# Reshaping a Minibinder Surface for 7,8-Dihydroneopterin Aldolase

The target is 7,8-dihydroneopterin aldolase from a Saprospiraceae bacterium.

Target sequence: MGTIAIEGMQFYAYHGYYKEERKKGNYFVVDVYLDLDFTKAGREDGIQHTVNYEKVYNLCARRMARTRKLLEAVCVELAELVHRKYPEVKKTRVRISKLHPPLAGPSQRFYVEHSLKRKKPKRKDLSF

Starting binder, the first template: SEEERQRKIKEILEKAQNLYEEMQKRYKRSQEEGGEGRRYVTQEALDRMQMSYFNLMMAAMAYEDEEDEEEAEEELERMLQNMAEIFFSQ

Predicted starting complex, target first:
Amino acid sequence: MGTIAIEGMQFYAYHGYYKEERKKGNYFVVDVYLDLDFTKAGREDGIQHTVNYEKVYNLCARRMARTRKLLEAVCVELAELVHRKYPEVKKTRVRISKLHPPLAGPSQRFYVEHSLKRKKPKRKDLSF
Amino acid sequence: SEEERQRKIKEILEKAQNLYEEMQKRYKRSQEEGGEGRRYVTQEALDRMQMSYFNLMMAAMAYEDEEDEEEAEEELERMLQNMAEIFFSQ
């Protein structure tokens, strides 16, 4: 079991609970960590047995373009999308940081982080 | 309808590129000209435009996957509108 990570993906996007936030936009940083078994890709030097990080980046860009009020929603949706597109991924961890958050106290960033673990199918759910 | 959607995406990309290029020109003119500055582009506005253009390009590449074709145009058009708002707010 190994991890593929893309850290520090930067976006200017329009997520926010308040309408003014959604008009002005903000700088966001996305970090994604994918747990999978890439032993075969490593032994065979073959991209078809691993996850292409360029495609993950593009997927993040698409999801970040879809404005939501809550970063929690973006995190959950992105993790679920990754698991739908990459069956080989066992666990996905997504962190989305809003830079320069409008908080009264001193703060550098606000972030939400979500982890999704792929469930094994129950025996009842398997088809013959 | 697939051919039509691909043409629309290409048009969106061209419009986004044109907005970005024009913003760069205005920024460069602002740096060279010693005028009043009422029509100049700030570094912050250029940075937002550059990031937004790059984000749009990356999102467009994601729509090469088949499952999201039907929403691709709407999402890209919204991103283009956001770029236009940056541009015309200067």

Every structure and every binding outcome below is computed; no laboratory measurement of affinity supports any of them.

## 1. Y63W + D65Q

Both mutations sit in the loop between binder helices 2 and 3. In the template, binder Tyr63 lies against target Arg62, while binder Asp65 forms a salt bridge with target Lys85. The mutant offers a larger aromatic ring at 63 and a neutral amide at 65.

Predicted binding is reduced, and the template stays. The model finds no dependable placement for this mutant, so its new contacts cannot be read. Losing the negative charge opposite Lys85 is a likely part of the cost, but the two mutations are not separated.

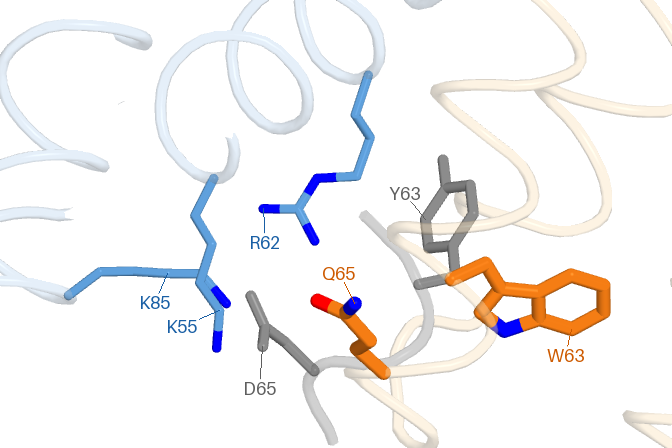
Y63W and D65Q laid onto the earlier design's pose, with the old side chains in gray, the new ones in orange, and target Lys55, Arg62 and Lys85 in blue. The close-ups each come from a single predicted structure, whose polar contacts are dashed; a bond that most other predictions lack is treated as absent in the text.

## 2. N55D

Binder Asn55, on helix 2, uses its side chain to hydrogen-bond to the backbone of target Gln10 and Tyr12, and it also packs against target Phe11. Aspartate is almost the same size but carries a negative charge in place of the neutral amide.

The modelled interaction gets much weaker, so the template is kept. No trustworthy pose emerges for Asp55. Because size hardly changes, the likely problem is chemical: a charged carboxylate cannot replace everything an amide does in hydrogen bonding.

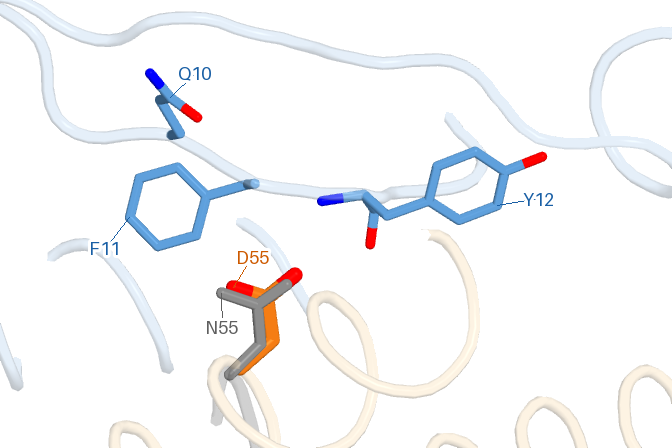
N55D laid onto the earlier design's pose, near target Gln10, Phe11 and Tyr12.

## 3. S52Y

Binder Ser52 is a small helix 2 residue that makes only slight contact with target Tyr12. The mutation puts a large aromatic side chain in its place, which could in principle stack with the target's own tyrosines.

Predicted binding is reduced; the template does not change. The mutant's placement is too uncertain to show what Tyr52 touches. A plausible reading is that the rigid ring is too bulky for a spot previously filled by serine.

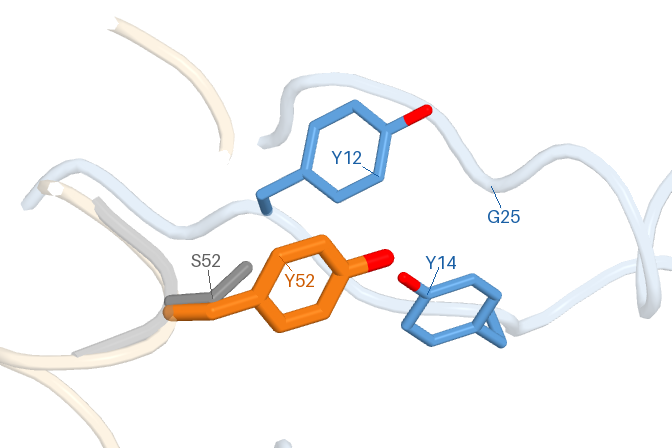
S52Y laid onto the earlier design's pose, near target Tyr12, Tyr14 and Gly25.

## 4. M58G

Binder Met58, on helix 2, packs its long, nonpolar side chain against target Tyr57. Glycine removes that side chain entirely. It also tends to loosen helices, so the mutation carries a general risk.

Here predicted binding is greatly improved, and the mutant becomes the template. Gly58 itself has only faint contact with target Tyr57, Asn58 and Ala61, but binder Asn55 gains a hydrogen bond to Tyr57. Removing bulk probably makes room for a better fit, worth more in the prediction than the methionine's packing.

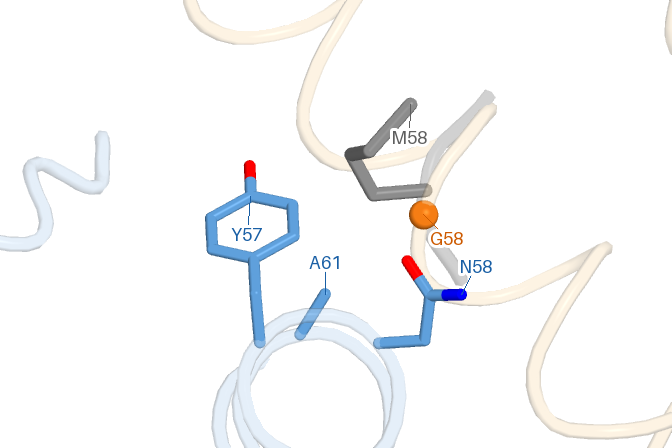
M58G near target Tyr57, Asn58 and Ala61.

## 5. R48W + G58S

Binder Arg48, on helix 2, packs on target Tyr12, and Gly58 lies lightly against target Tyr57, Asn58 and Ala61. This mutant places a broad aromatic ring at 48 and returns a small polar side chain to 58.

The modelled interaction becomes far weaker, leaving the template in place. Neither new residue can be positioned with confidence. Added bulk is a reasonable suspect, since both mutations enlarge a residue or replace it with a more rigid one, but their shares cannot be divided.

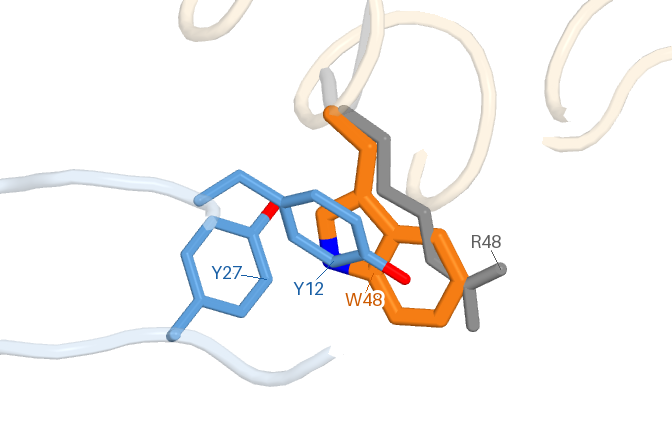
R48W near target Tyr12 and Tyr27.

## 6. A59P + N82D

Binder Ala59, near the end of helix 2, packs on target Ala61 and Arg62. Binder Asn82, on helix 3, packs on target Tyr14. Proline restricts the backbone, and aspartate adds a negative charge.

Predicted binding is essentially unchanged, and the template is retained. Pro59 adds contact with target Asn58, and Asp82 still packs on Tyr14. Elsewhere, binder Glu75 and Met79 gain packing on Arg62 and Ala61, while Asn55 loses its hydrogen bond to the Tyr12 backbone and Ala62 loses its packing on Asn58 and Arg62. These gains and losses may roughly cancel.

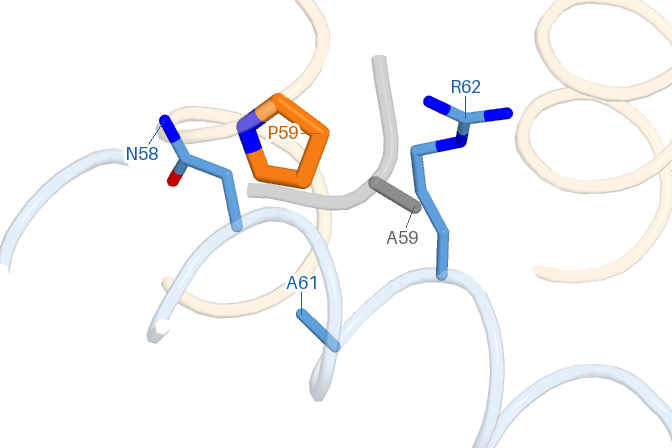
A59P near target Asn58, Ala61 and Arg62.

## 7. A59D + Y63L + I86Y

Three binder positions change together. Ala59 packs on target Ala61 and Arg62, Tyr63 packs on Arg62, and Ile86 on helix 3 only grazes target Tyr14. The replacements are a charged residue, a smaller nonpolar one and a larger aromatic one.

For this mutant, predicted binding is strongly reduced, and the template carries on. The model offers no reliable pose, so no individual contact explains the drop. A charge at 59, beside nonpolar Ala61, may contribute, but the three mutations remain entangled.

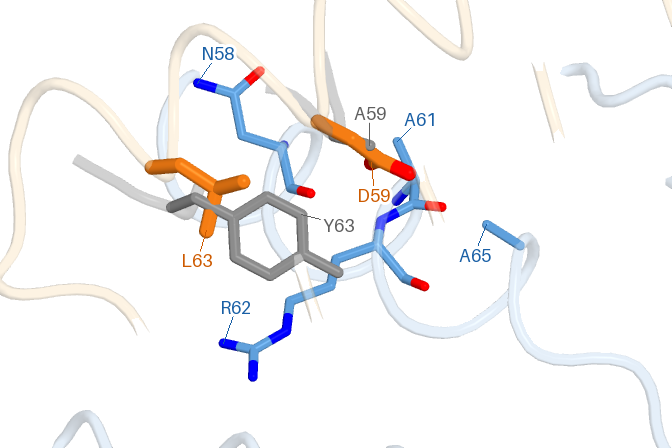
A59D and Y63L laid onto the earlier design's pose, near target Asn58, Ala61, Arg62 and Ala65.

## 8. R48Q + R78Q

Binder Arg48 packs on target Tyr12. Arg78, on helix 3, has no lasting contact with the target. Both lose their positive charge and become glutamine, which is shorter but still polar.

Predicted binding is improved, and this mutant is the new template. Gln48 now packs on both target Tyr12 and Tyr27, and binder Ile86 gains packing on Tyr12. An uncharged, flexible side chain probably suits this pair of tyrosines. Gln78 still touches nothing steadily, though its share of the gain is not tested alone.

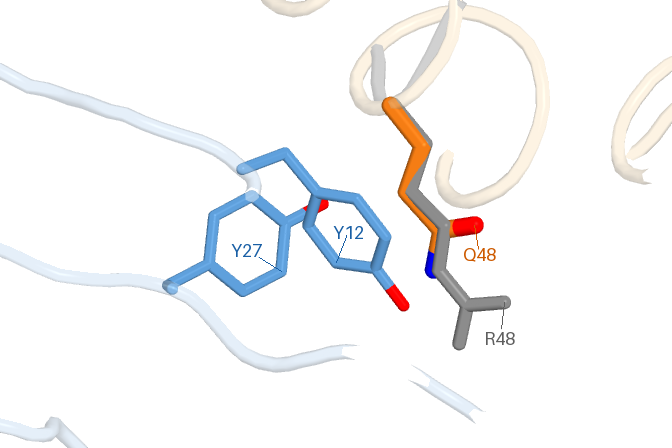
R48Q near target Tyr12 and Tyr27.

## 9. E44M + Q48Y + A59S

All three mutations fall on binder helix 2. Glu44 lightly touches target Tyr27, Gln48 packs on target Tyr12 and Tyr27, and Ala59 packs on target Ala61. They become a nonpolar methionine, an aromatic tyrosine and a slightly larger, polar serine.

The modelled interaction is much weaker, and the template remains as it was. No confident placement is available for any of the three. The rigid ring at 48 may crowd the two target tyrosines, but this mutant cannot assign the loss to one mutation.

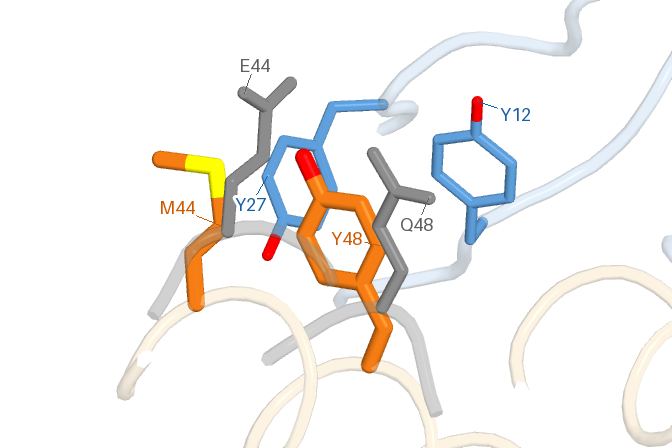
Q48Y and E44M near target Tyr12 and Tyr27.

## 10. Q6E

Binder Gln6 lies on helix 1 and has no steady contact with the target. The mutation swaps its neutral amide for a negatively charged carboxylate of similar size.

Predicted binding is unchanged, so the template stays. Glu6 makes no lasting target contact either, which probably explains why the new charge has so little effect.

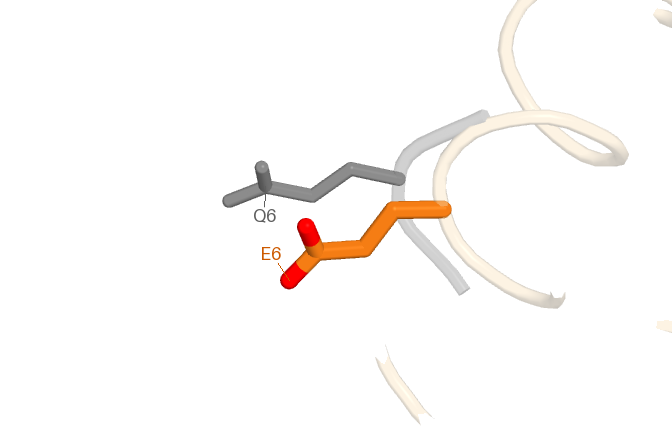
Q6E on binder helix 1, with no target residue close enough to be drawn.

## 11. Q48D

This mutation returns to binder position 48, where Gln48 packs on target Tyr12 and Tyr27. Aspartate is shorter and negatively charged.

The result is reduced predicted binding, and the template is not replaced. Asp48 keeps its packing on both tyrosines and even gains a hydrogen bond to Tyr27. The extra bond therefore does not secure a better prediction; the cost of placing a charge against two aromatic rings is a likely reason.

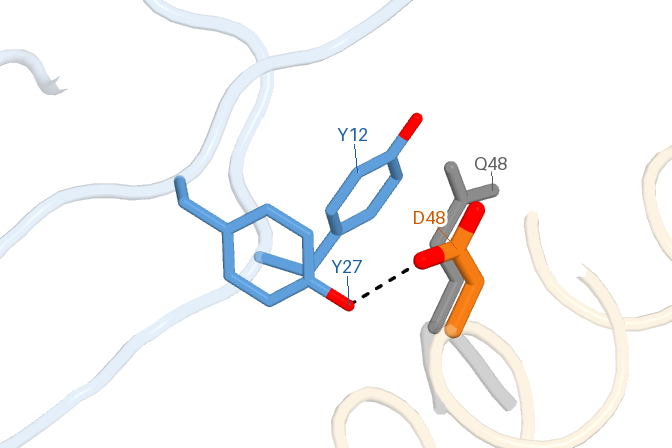
Q48D near target Tyr12 and Tyr27.

## 12. D68Y

Binder Asp68, on helix 3, forms a salt bridge with target Arg62. Tyrosine removes the negative charge and adds a large aromatic ring.

Predicted binding holds steady, and the template is kept. Tyr68 has no lasting contact with the target, so the salt bridge disappears without a visible penalty. That suggests this particular charge pair contributes little to the prediction in this template.

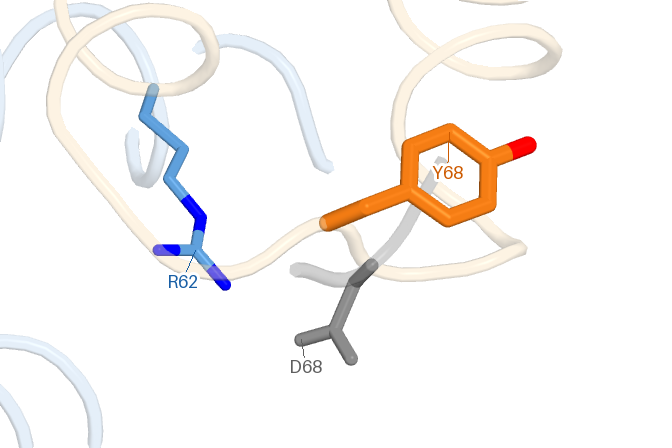
D68Y near target Arg62.

## 13. M51N + D68Q

Binder Met51, on helix 2, packs on target Gln10, Phe11, Tyr12 and Tyr27. Asp68 again starts with its salt bridge to target Arg62. Both residues become neutral amides.

Predicted binding is sharply reduced, and the template stands. Asn51 still reaches all four target residues and adds a hydrogen bond to the Tyr12 backbone, while the backbone of Gln48 gains one to Tyr27. Gln68 has no steady contact. Losing the Asp68 salt bridge is tolerated in D68Y, so suspicion falls on the polar group at 51, in a largely aromatic setting, though M51N is not tested alone.

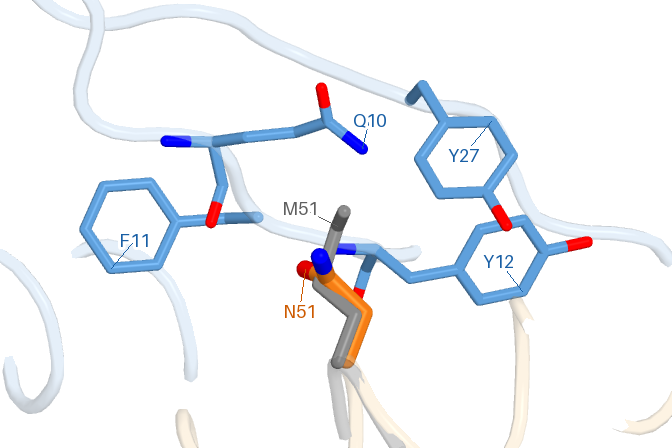
M51N near target Gln10, Phe11, Tyr12 and Tyr27.

## 14. M51L

The same binder position, Met51, now receives leucine. Its starting contacts are again target Gln10, Phe11, Tyr12 and Tyr27. Leucine remains nonpolar but is branched and more compact.

With this mutation predicted binding is improved, and the mutant takes over as template. Leu51 packs on the same four residues, so the list of contacts does not explain the gain. A better-matched nonpolar shape is possible, but it remains a guess.

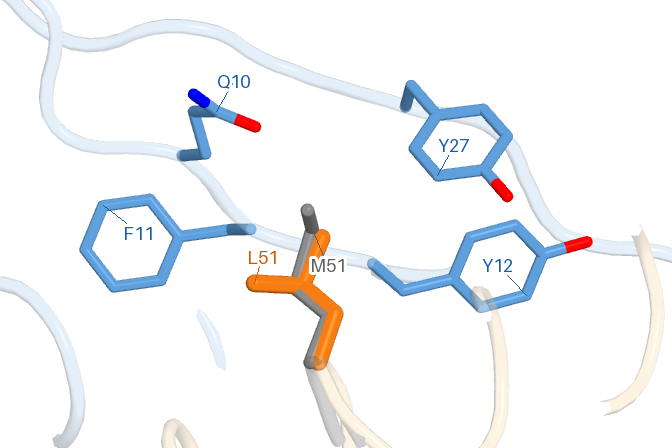
M51L near target Gln10, Phe11, Tyr12 and Tyr27.

## 15. S52M + A62S + Y63E

Binder Ser52 just brushes target Tyr12. In the loop, Ala62 packs on target Asn58 and Arg62, and Tyr63 packs on Arg62. The mutant introduces a flexible nonpolar chain, a small polar residue and a negative charge.

The modelled interaction gets stronger, making this mutant the template. Met52 packs on Tyr12, and Ser62 keeps its predecessor's contacts. Glu63 forms a salt bridge with target Lys55, and its backbone hydrogen-bonds to target Lys85. Binder Glu64 and Glu75 also gain salt bridges with Arg62. Added negative charge beside a basic surface is a likely contributor, though the three mutations share the credit.

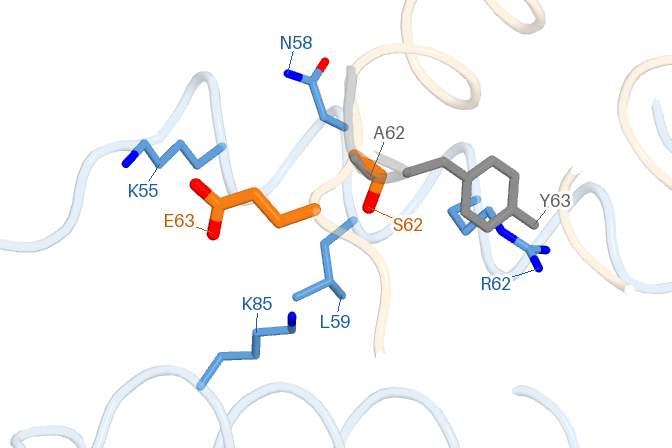
A62S and Y63E near target Lys55, Asn58, Leu59, Arg62 and Lys85.

## 16. E66S

Binder Glu66, at the start of helix 3, has no steady contact with the target despite its negative charge. Serine is smaller and neutral.

Predicted binding does not move, and the template is retained. Ser66 makes no lasting contact either. Glu66 probably contributes little because it is not paired with a target residue.

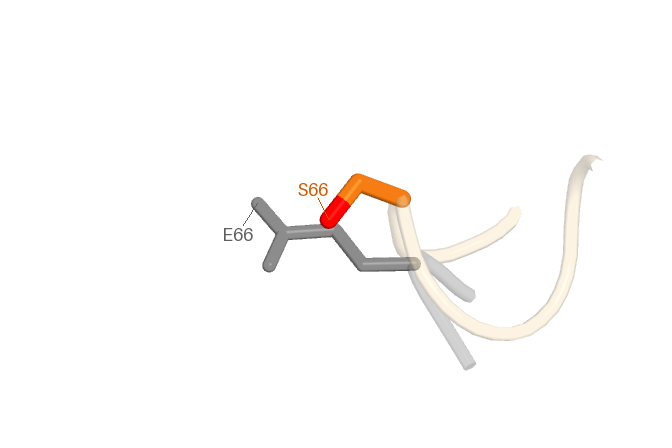
E66S on binder helix 3, with no target residue close enough to be drawn.

## The best design

The overall best is the mutant carrying S52M + A62S + Y63E on top of M58G, R48Q + R78Q and M51L. Its predicted binding is far better than that of the starting binder, and its modelled interface is confident.

Final binder sequence: SEEERQRKIKEILEKAQNLYEEMQKRYKRSQEEGGEGRRYVTQEALDQMQLMYFNLMGAAMSEEDEEDEEEAEEELEQMLQNMAEIFFSQ

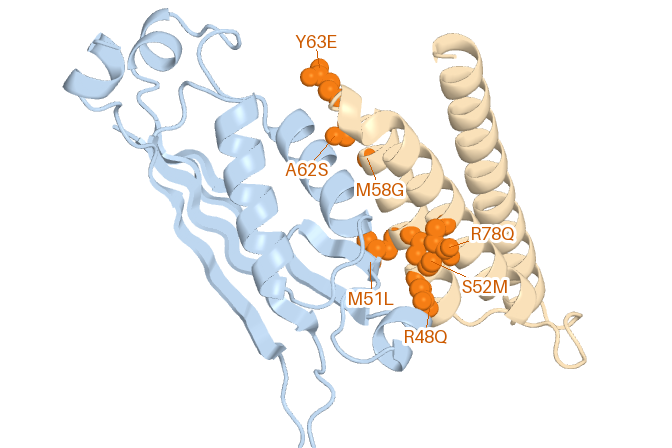
The whole final complex, with the target in pale blue, the binder in pale orange, and the side chains that differ from the start shown as orange spheres.

## What this target wants from a binder

The predictions favor a helix 2 that meets target Gln10, Phe11, Tyr12 and Tyr27 with compact or flexible side chains. Position 51 should be nonpolar, with leucine preferred over methionine; asparagine looks unfavorable, although it was tried only alongside D68Q. Position 55 should keep its asparagine, because aspartate alone is very costly. At 48, neutral glutamine is the best choice seen: aspartate is worse, and both aromatic replacements appear in losing combinations. At 52, tyrosine is unfavorable, while methionine belongs to a successful group.

Near target Tyr57, small is better. Glycine at 58 brings a large predicted gain over methionine, and serine there appears only in a mutant that also changes 48. Position 59 accepts alanine, or proline when paired with N82D, while aspartate and serine occur only in weaker combinations.

Around target Lys55, Arg62, Arg66 and Lys85, the predictions favor acidic side chains that actually reach a basic partner. Glu63, Glu64, Glu71 and Glu75 do so in the final model. Not every charge matters equally: replacing Asp68 with tyrosine changes nothing in an earlier template, and neither does removing the unpaired Glu66. The main things to avoid are rigid bulk at tight helix 2 positions and charge or polarity where the target presents aromatic rings, even when a new hydrogen bond seems to compensate.